The starting design is an 80-residue helical minibinder that rests its second and third helices, with a neighbouring loop, against a GNAT family N-acetyltransferase. All structures and effects on binding described here are computed predictions, not measurements.

Target sequence: MDTLNFDLLAPIKLPLAKKIYKSHYPAAKPKSDERIITAQVGSQLCALVRFRSIENCRLMTGMLVIPDYRLQGVGHKLMQHLVQQELAEQDFCFALAHLETFYCQHGFQTIDKDALPNALKQLFLRYIQGGKSLVAMQYVDPN

Starting binder sequence: MMTREERDRRRNELLEEVFDDPEDIRIFIEHLKELIRAMRGRKSREEIERRAKLILDLVRELGLDEDKVEEAFRLEKANQ

Predicted complex (target, then binder):
Amino acid sequence: MDTLNFDLLAPIKLPLAKKIYKSHYPAAKPKSDERIITAQVGSQLCALVRFRSIENCRLMTGMLVIPDYRLQGVGHKLMQHLVQQELAEQDFCFALAHLETFYCQHGFQTIDKDALPNALKQLFLRYIQGGKSLVAMQYVDPN
Amino acid sequence: MMTREERDRRRNELLEEVFDDPEDIRIFIEHLKELIRAMRGRKSREEIERRAKLILDLVRELGLDEDKVEEAFRLEKANQ
Repeated sequence: MDTLNFDLLAPIKLPLAKKIYKSHYPAAKPKSDERIITAQVGSQLCALVRFRSIENCRLMTGMLVIPDYRLQGVGHKLMQHLVQQELAEQDFCFALAHLETFYCQHGFQTIDKDALPNALKQLFLRYIQGGKSLVAMQYVDPN
Repeated sequence: MMTREERDRRRNELLEEVFDDPEDIRIFIEHLKELIRAMRGRKSREEIERRAKLILDLVRELGLDEDKVEEAFRLEKANQ
């Protein structure tokens, strides 16, 4: 695979992200106030992830590898980029239970829901009440 | 001889035919205004080209109606 590049999605381009999510992950609807990181080869989009600010924390959400690029390490390379350039200890994710190990490989640590900041805990509880099988995780800076 | 109000209304009508979400229209209009201000100010050629490229990339990548986008830009330019 040619060199994967990463960008912060310019706000005007949000409709491109909406189109991609509508096609491949319709439950995940990006918003204009979210910070969206894209991974691409040249101009060809391969993956996206979003950061939603909630009070003094961020929720990393909507991780999506476009089907044509799955099973080629794109998700791992995107996470490596985020570890180097984006993630901090104020960053959390609510991982699908089967993806817990994937995020652990990239600096996230499973935490008890009661250790979540209150705003994130309330959101997590709503998602679980909705029937989602999720694990709460926090990024731990290796330094 | 359109008034500012008539130009704004027509600009919005054109963009409502291009975008589904009002928030996308608002963001697009803000970018048009920023580009026009950069063109009329003393911003570098590089900065003007960067802002214009974002619009052109979006038109190409989403297949937007170029005539409607161009007319919306022309109407907004007349407001300034």

The binder's Phe28, His31, Leu54 and Leu58 gather around target Ile12, while its Phe19, Asp24 and Leu62 meet target Pro15. Binder Ile27 lies against target Pro11, and Leu54 and Leu62 also reach target Ala10 and Leu16, respectively. Among the binder's acidic residues, Asp21 and Asp24 form salt bridges with target Lys18, Asp57 pairs with target Lys13, and Glu23 hydrogen-bonds to target Ser32.

Each step makes one or more replacements in the template, the best design so far, and is judged against it. Replacements always refer to binder residues.

## Step 1: The C-terminus

The replacement p.Gln80His is predicted to be harmless, leaving affinity about where it was. Neither glutamine nor histidine keeps a contact with the target from the end of the chain. Elsewhere, binder Leu58 comes against target Lys13 without evident benefit. The starting design remains the template.

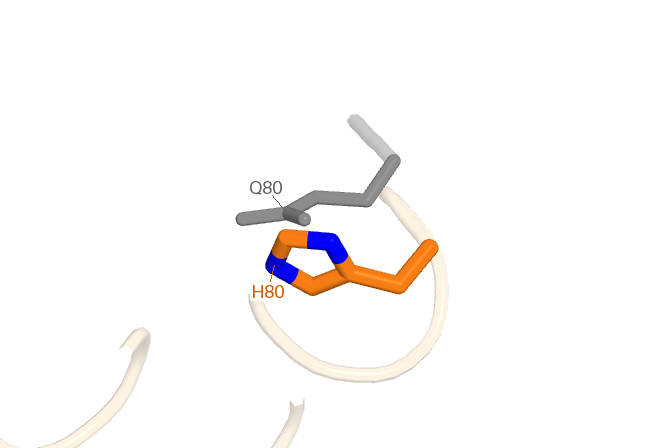
Close-up of p.Gln80His, with the old side chain gray and the new one orange; target residues, blue in close-ups, are too distant to be drawn here. Throughout, dashed lines are the polar contacts of just the one model drawn; a bond that most other predictions lack is treated as absent in the text.

## Step 2: A shorter acid at 61

The replacement p.Glu61Asp is expected to enhance affinity. Glu61, on helix 3, only grazes target Lys13, Leu16 and Lys19, and Asp61 grazes just the last two. Aspartate keeps a negative charge near the lysines on a less flexible side chain, but these faint contacts do not explain the gain. Asp61 enters the template.

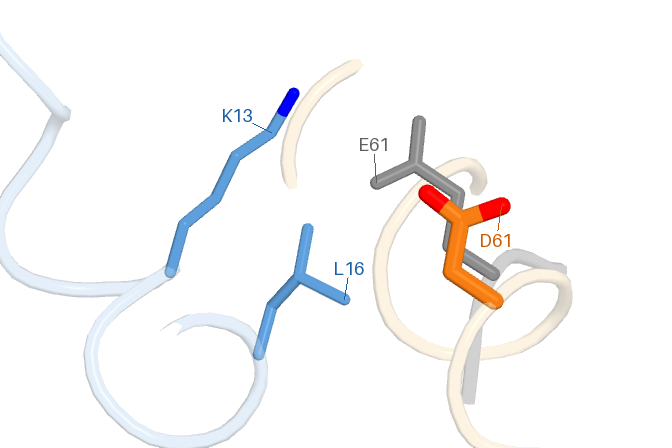
The replacement p.Glu61Asp beside target Lys13 and Leu16.

## Step 3: Neutral residues at 24 and 61

The predicted effect of p.Asp24Ser + p.Asp61Asn is negative. On helix 2, Ser24 gives up the salt bridge to target Lys18 and most of the contact with Pro15, while Asn61 merely brushes target Leu16. Binder Asp21 and Glu23 gain contacts with Lys18, and Glu23 also with target Leu14, but binder Ile27 leaves target Pro11 and binder Leu54 leaves target Ala10 and Ile12.

Removing two negative charges beside a lysine-rich surface may be costly, as may the lost packing. Neither replacement can be blamed alone, and the template is unchanged.

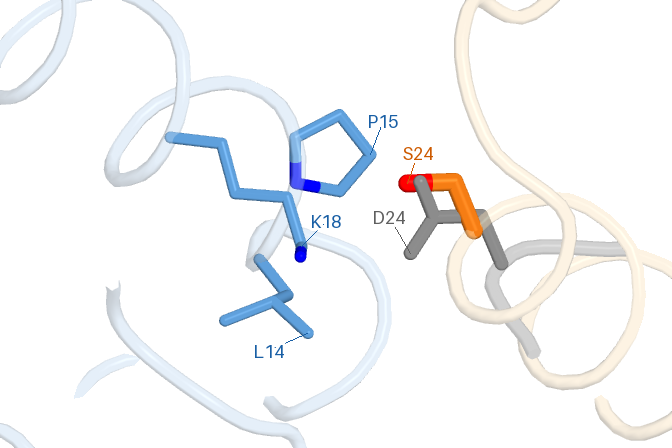
The p.Asp24Ser replacement with target Leu14, Pro15 and Lys18.

## Step 4: A longer acid at 57

With p.Asp57Glu, the design outperforms the template in silico. Asp57, on helix 3, already forms a salt bridge with target Lys13. Glutamate keeps that bridge and also lies against the lysine, as binder Leu58 now does. The extra methylene probably lets the carboxylate reach its partner more comfortably. Glu57 is carried forward.

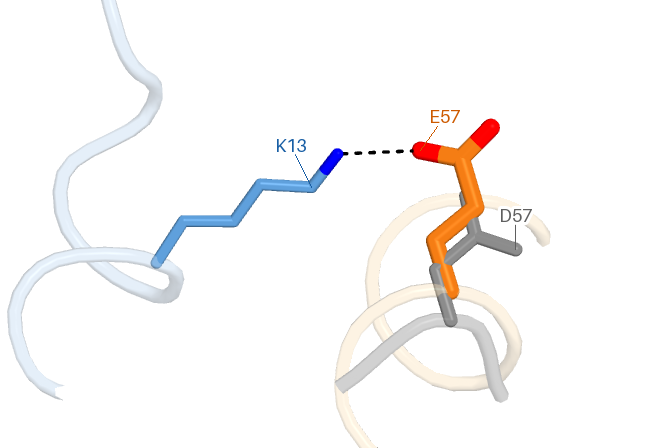
The replacement p.Asp57Glu next to target Lys13.

## Step 5: Two aliphatic positions on helix 3

The pair p.Ile55Tyr + p.Leu62Ile is expected to reduce affinity greatly. In the template, Ile55 has only a glancing contact with target Ile12, whereas Leu62 covers target Pro15, Leu16 and Lys19. The variant cannot be placed reliably on the target, so its contacts are unknown. Tyrosine may crowd the binder's helices, or the β-branched isoleucine may fit poorly where leucine sat. Neither is kept.

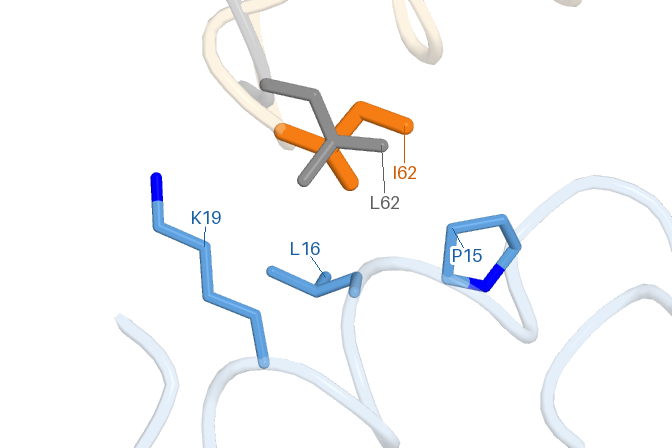
The p.Leu62Ile replacement among target Pro15, Leu16 and Lys19.

## Step 6: Methionine in the loop

The replacement p.Phe19Met is predicted to be very harmful. Phe19 rests on target Pro15, but methionine finds no lasting contact, and binder Glu57 and Leu58 also lose their packing against target Lys13. Aromatic faces associate well with proline rings, and a flexible thioether seems a poor substitute here. The template retains Phe19.

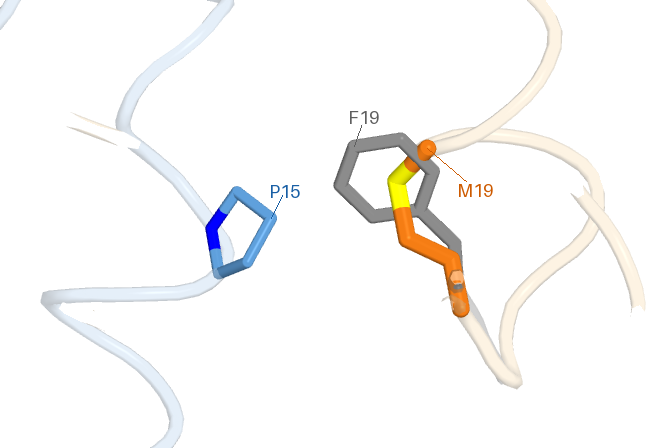
The replacement p.Phe19Met beside target Pro15.

## Step 7: An amide at 57

For p.Glu57Asn, the predicted effect is strongly negative. Shorter and uncharged, asparagine loses both the salt bridge and the packing with target Lys13. Binder Glu23 also releases target Ser32 and binder Leu54 leaves target Ala10, although binder Ile27 gains target Ile12. This suggests that the ion pair helps to position the whole binder. Glu57 stays.

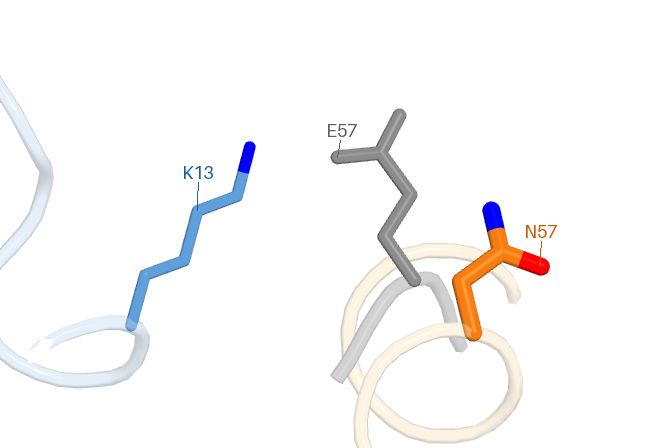
The replacement p.Glu57Asn shown with target Lys13.

## Step 8: Positions 31 and 34

The combination p.His31Tyr + p.Glu34Lys performs about level with the template in silico. Tyrosine lies against target Ile12 as histidine does, so a larger ring appears acceptable at this point on helix 2. One turn along, position 34 has no persistent target contact with either charge. Binder Leu54 loses its contact with target Ala10. The pair is not adopted.

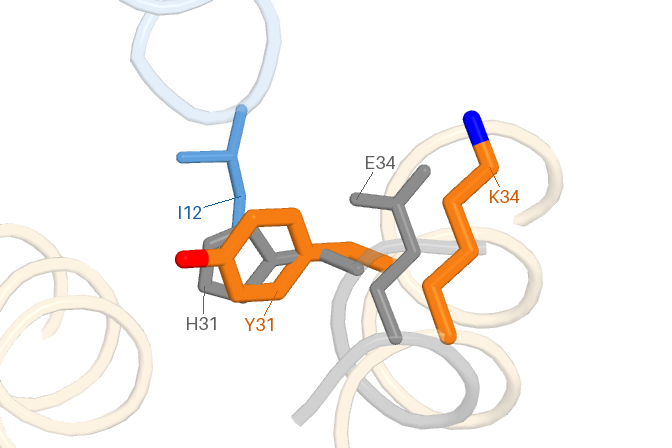
The replacements p.His31Tyr + p.Glu34Lys with target Ile12.

## Step 9: An indole at 24

The p.Asp24Trp variant underperforms in silico by a wide margin. Asp24 sits against target Pro15 and pairs with target Lys18, while the tryptophan variant yields no dependable binding geometry. The indole cannot form that salt bridge and is probably too bulky for a position so close to the target. The template stands.

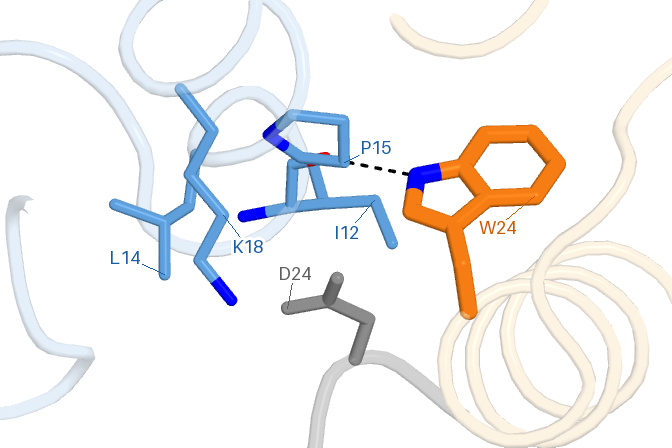
The replacement p.Asp24Trp amid target Ile12, Leu14, Pro15 and Lys18.

## Step 10: Leucine at 31

The replacement p.His31Leu is expected to reduce affinity sharply. His31 contacts target Ile12, for which leucine might seem a natural partner, yet no trustworthy arrangement of the complex emerges. Since histidine and tyrosine are both accommodated, the position may need a flat ring or a polar group more than added hydrophobicity. His31 is retained.

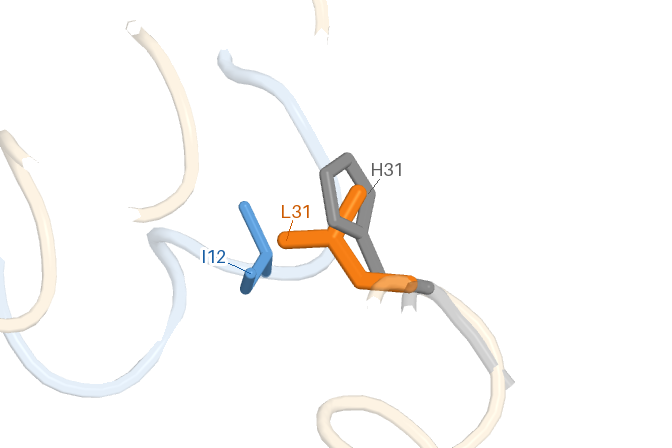
The replacement p.His31Leu near target Ile12, with the variant superimposed on the earlier design's pose.

## Step 11: Positions 12 and 24

The pair p.Asn12Asp + p.Asp24Ser is predicted to be helpful. Binder position 12, on helix 1, makes no sustained target contact before or after. Ser24 loses the salt bridge to target Lys18 but this time stays against Pro15. Binder Asp21 gains packing with Lys18, and binder Glu23 with target Leu14 and Lys31, while Glu57 keeps only its salt bridge to target Lys13.

Serine may leave its neighbours room to settle, and Asp12 preserves the binder's net charge. The same serine was part of an unfavorable pair in step 3, with a different partner and template, so its own contribution is unresolved. Both replacements join the template.

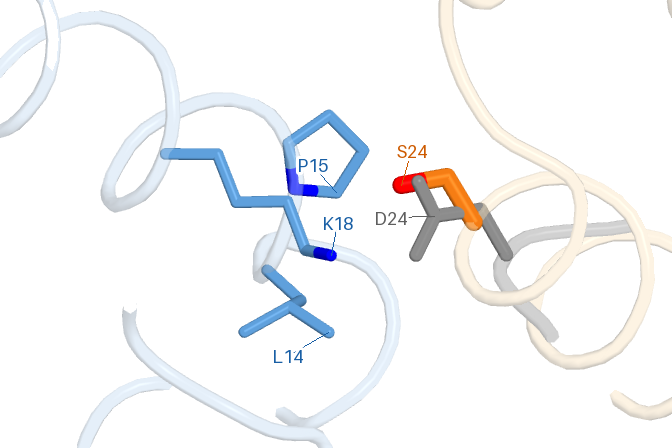
The p.Asp24Ser replacement facing target Leu14, Pro15 and Lys18.

## Step 12: Arginine at 32

The predicted effect of p.Leu32Arg is negative and large. Neither side chain holds a contact with the target, so the interface offers no direct explanation. Arginine might disturb the packing of helix 2 within the binder, or add unwelcome positive charge near a basic site. Leu32 stays in place.

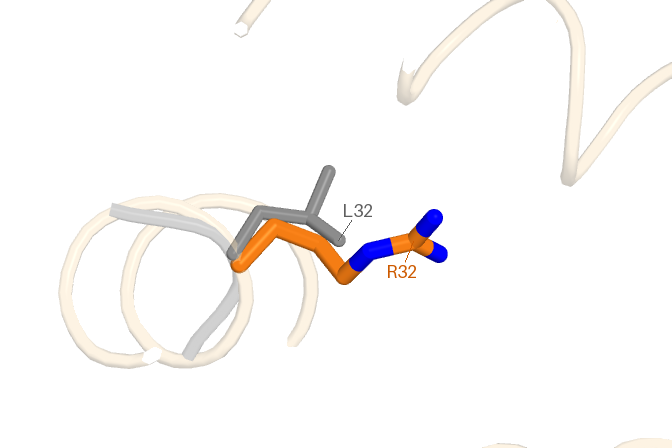
The replacement p.Leu32Arg, with no target residue near enough to be drawn.

## Step 13: Threonine at 55

With p.Ile55Thr, the design underperforms severely in silico. Both residues only skim target Ile12, but across the interface binder Glu23 loses target Lys31, and binder Ile27 loses a contact it had with target Ser32. Threonine keeps the β-branch while being smaller and more polar, so isoleucine may be needed to support the helices that face the target. That would also fit step 5, although Tyr55 was not examined alone. The template keeps Ile55.

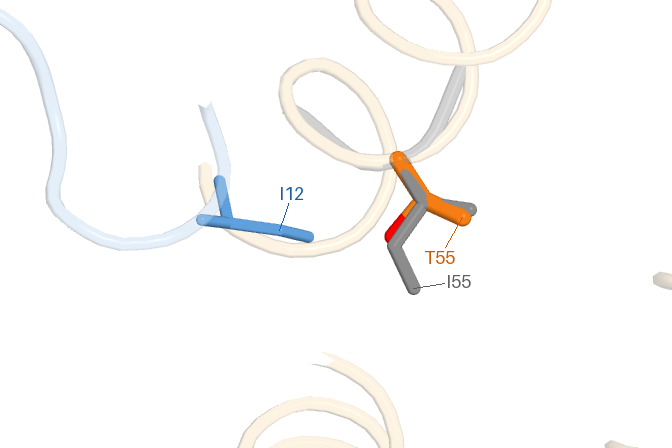
The replacement p.Ile55Thr near target Ile12.

## Step 14: Positions 19 and 54

Together, p.Phe19Tyr + p.Leu54Ile are predicted to be highly harmful. In the template, Phe19 meets target Pro15 and Leu54 meets target Ala10 and Ile12; the variant's placement is too uncertain to read. An added hydroxyl and a shifted methyl group are modest changes, but both fall on nonpolar contacts where shape is likely to matter. Either or both could be responsible, and both are dropped.

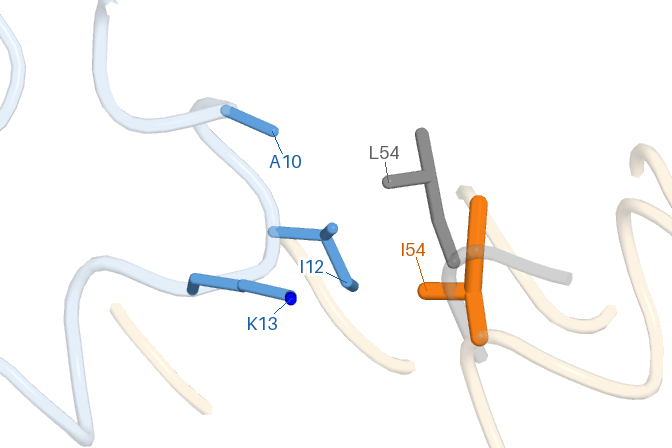
The p.Leu54Ile replacement with target Ala10, Ile12 and Lys13.

## Step 15: Aspartate at 57

The replacement p.Glu57Asp is expected to reduce affinity substantially. The salt bridge with target Lys13 dwindles to a marginal contact, and binder Glu23 loses target Lys31. Aspartate did form this bridge in the starting design, so its reach seems adequate only in some settings. With steps 4 and 7, this suggests that both charge and length matter. Glu57 remains.

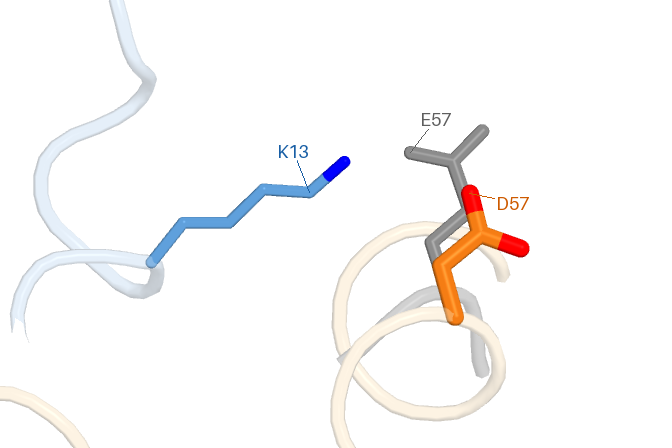
The replacement p.Glu57Asp opposite target Lys13.

## Step 16: A ring at 54

For p.Leu54Phe, the predicted effect is markedly negative. Leu54 fits against target Ala10 and Ile12, whereas phenylalanine leaves the binder without a credible position on the target. Both residues are hydrophobic, so the larger, rigid ring is probably the wrong shape for this space. The template is unchanged.

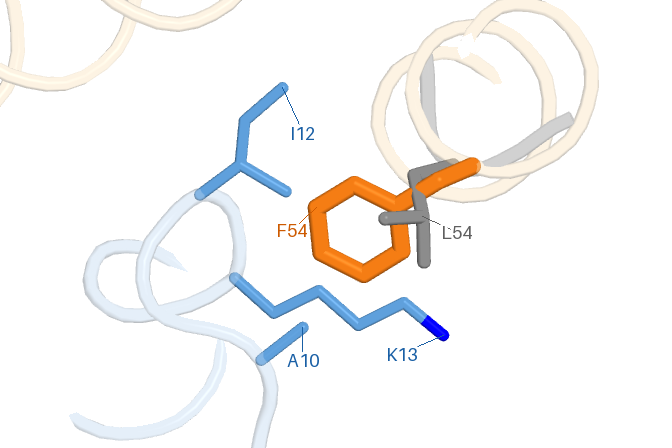
The replacement p.Leu54Phe with target Ala10, Ile12 and Lys13, the variant overlaid on the earlier design's pose.

## Step 17: Valine at 27

The p.Ile27Val variant outperforms the template in silico. Ile27, on helix 2, touches target Pro11, Leu14 and Ser32, and valine keeps only Leu14. Meanwhile, binder Glu23 gains packing against target Lys18, and binder Leu58 against target Pro15. Trimming one carbon may let the surrounding residues seat more closely, even though the side chain itself touches less. Val27 is carried forward.

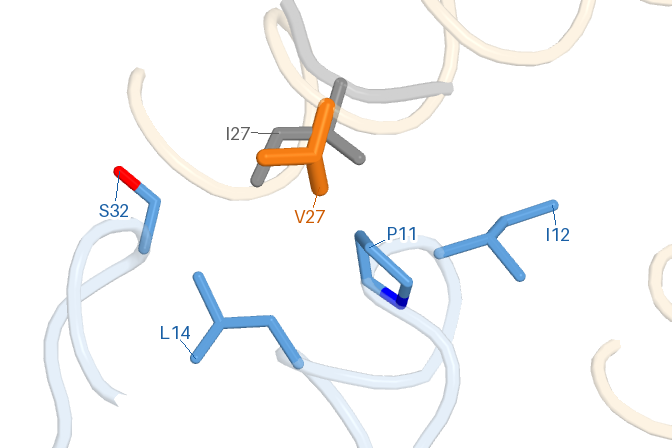
The replacement p.Ile27Val among target Pro11, Ile12, Leu14 and Ser32.

## The resulting design and its target

The best design overall carries p.Asn12Asp + p.Asp24Ser + p.Ile27Val + p.Asp57Glu + p.Glu61Asp. It far outperforms the starting design in silico, and its interface is predicted with confidence.

Final binder sequence: MMTREERDRRRDELLEEVFDDPESIRVFIEHLKELIRAMRGRKSREEIERRAKLILELVRDLGLDEDKVEEAFRLEKANQ

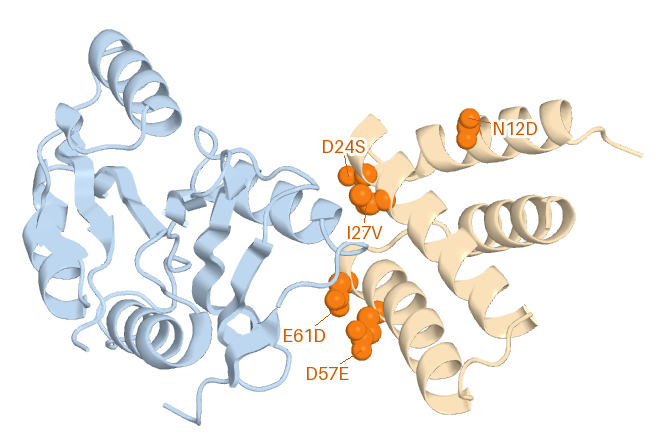
The whole final complex, with the target pale blue, the binder pale orange and the side chains that differ from the start as orange spheres.

The predictions favor a closely fitted, largely nonpolar surface around target Ile12 and Pro15. Binder Phe28, His31, Leu54 and Leu58 surround the isoleucine, and Phe19, Ser24, Leu58 and Leu62 cover the proline. Among the residues tried, the preferred ones are phenylalanine at 19, a ring such as histidine or tyrosine at 31, leucine at 54, valine at 27 and a small side chain at 24. The case for leucine at 62 rests on its contacts and one paired replacement, and Phe28 and Leu58 were never varied.

Around this centre, the predictions favor acids facing the target's lysines. Binder position 57 does best with glutamate to reach Lys13, binder Asp21 and Glu23 pair with Lys18, and aspartate is preferred to glutamate at 61. Binder Glu23 and Arg26 complete the edge with hydrogen bonds to target Ser32.

They disfavor bulky rings at 24 and 54, loss of the ring at 19 or 31, and a shorter or neutral residue at 57. They also argue against charged or polar substitutes for binder Leu32 and Ile55, which appear to matter despite having little or no contact with the target.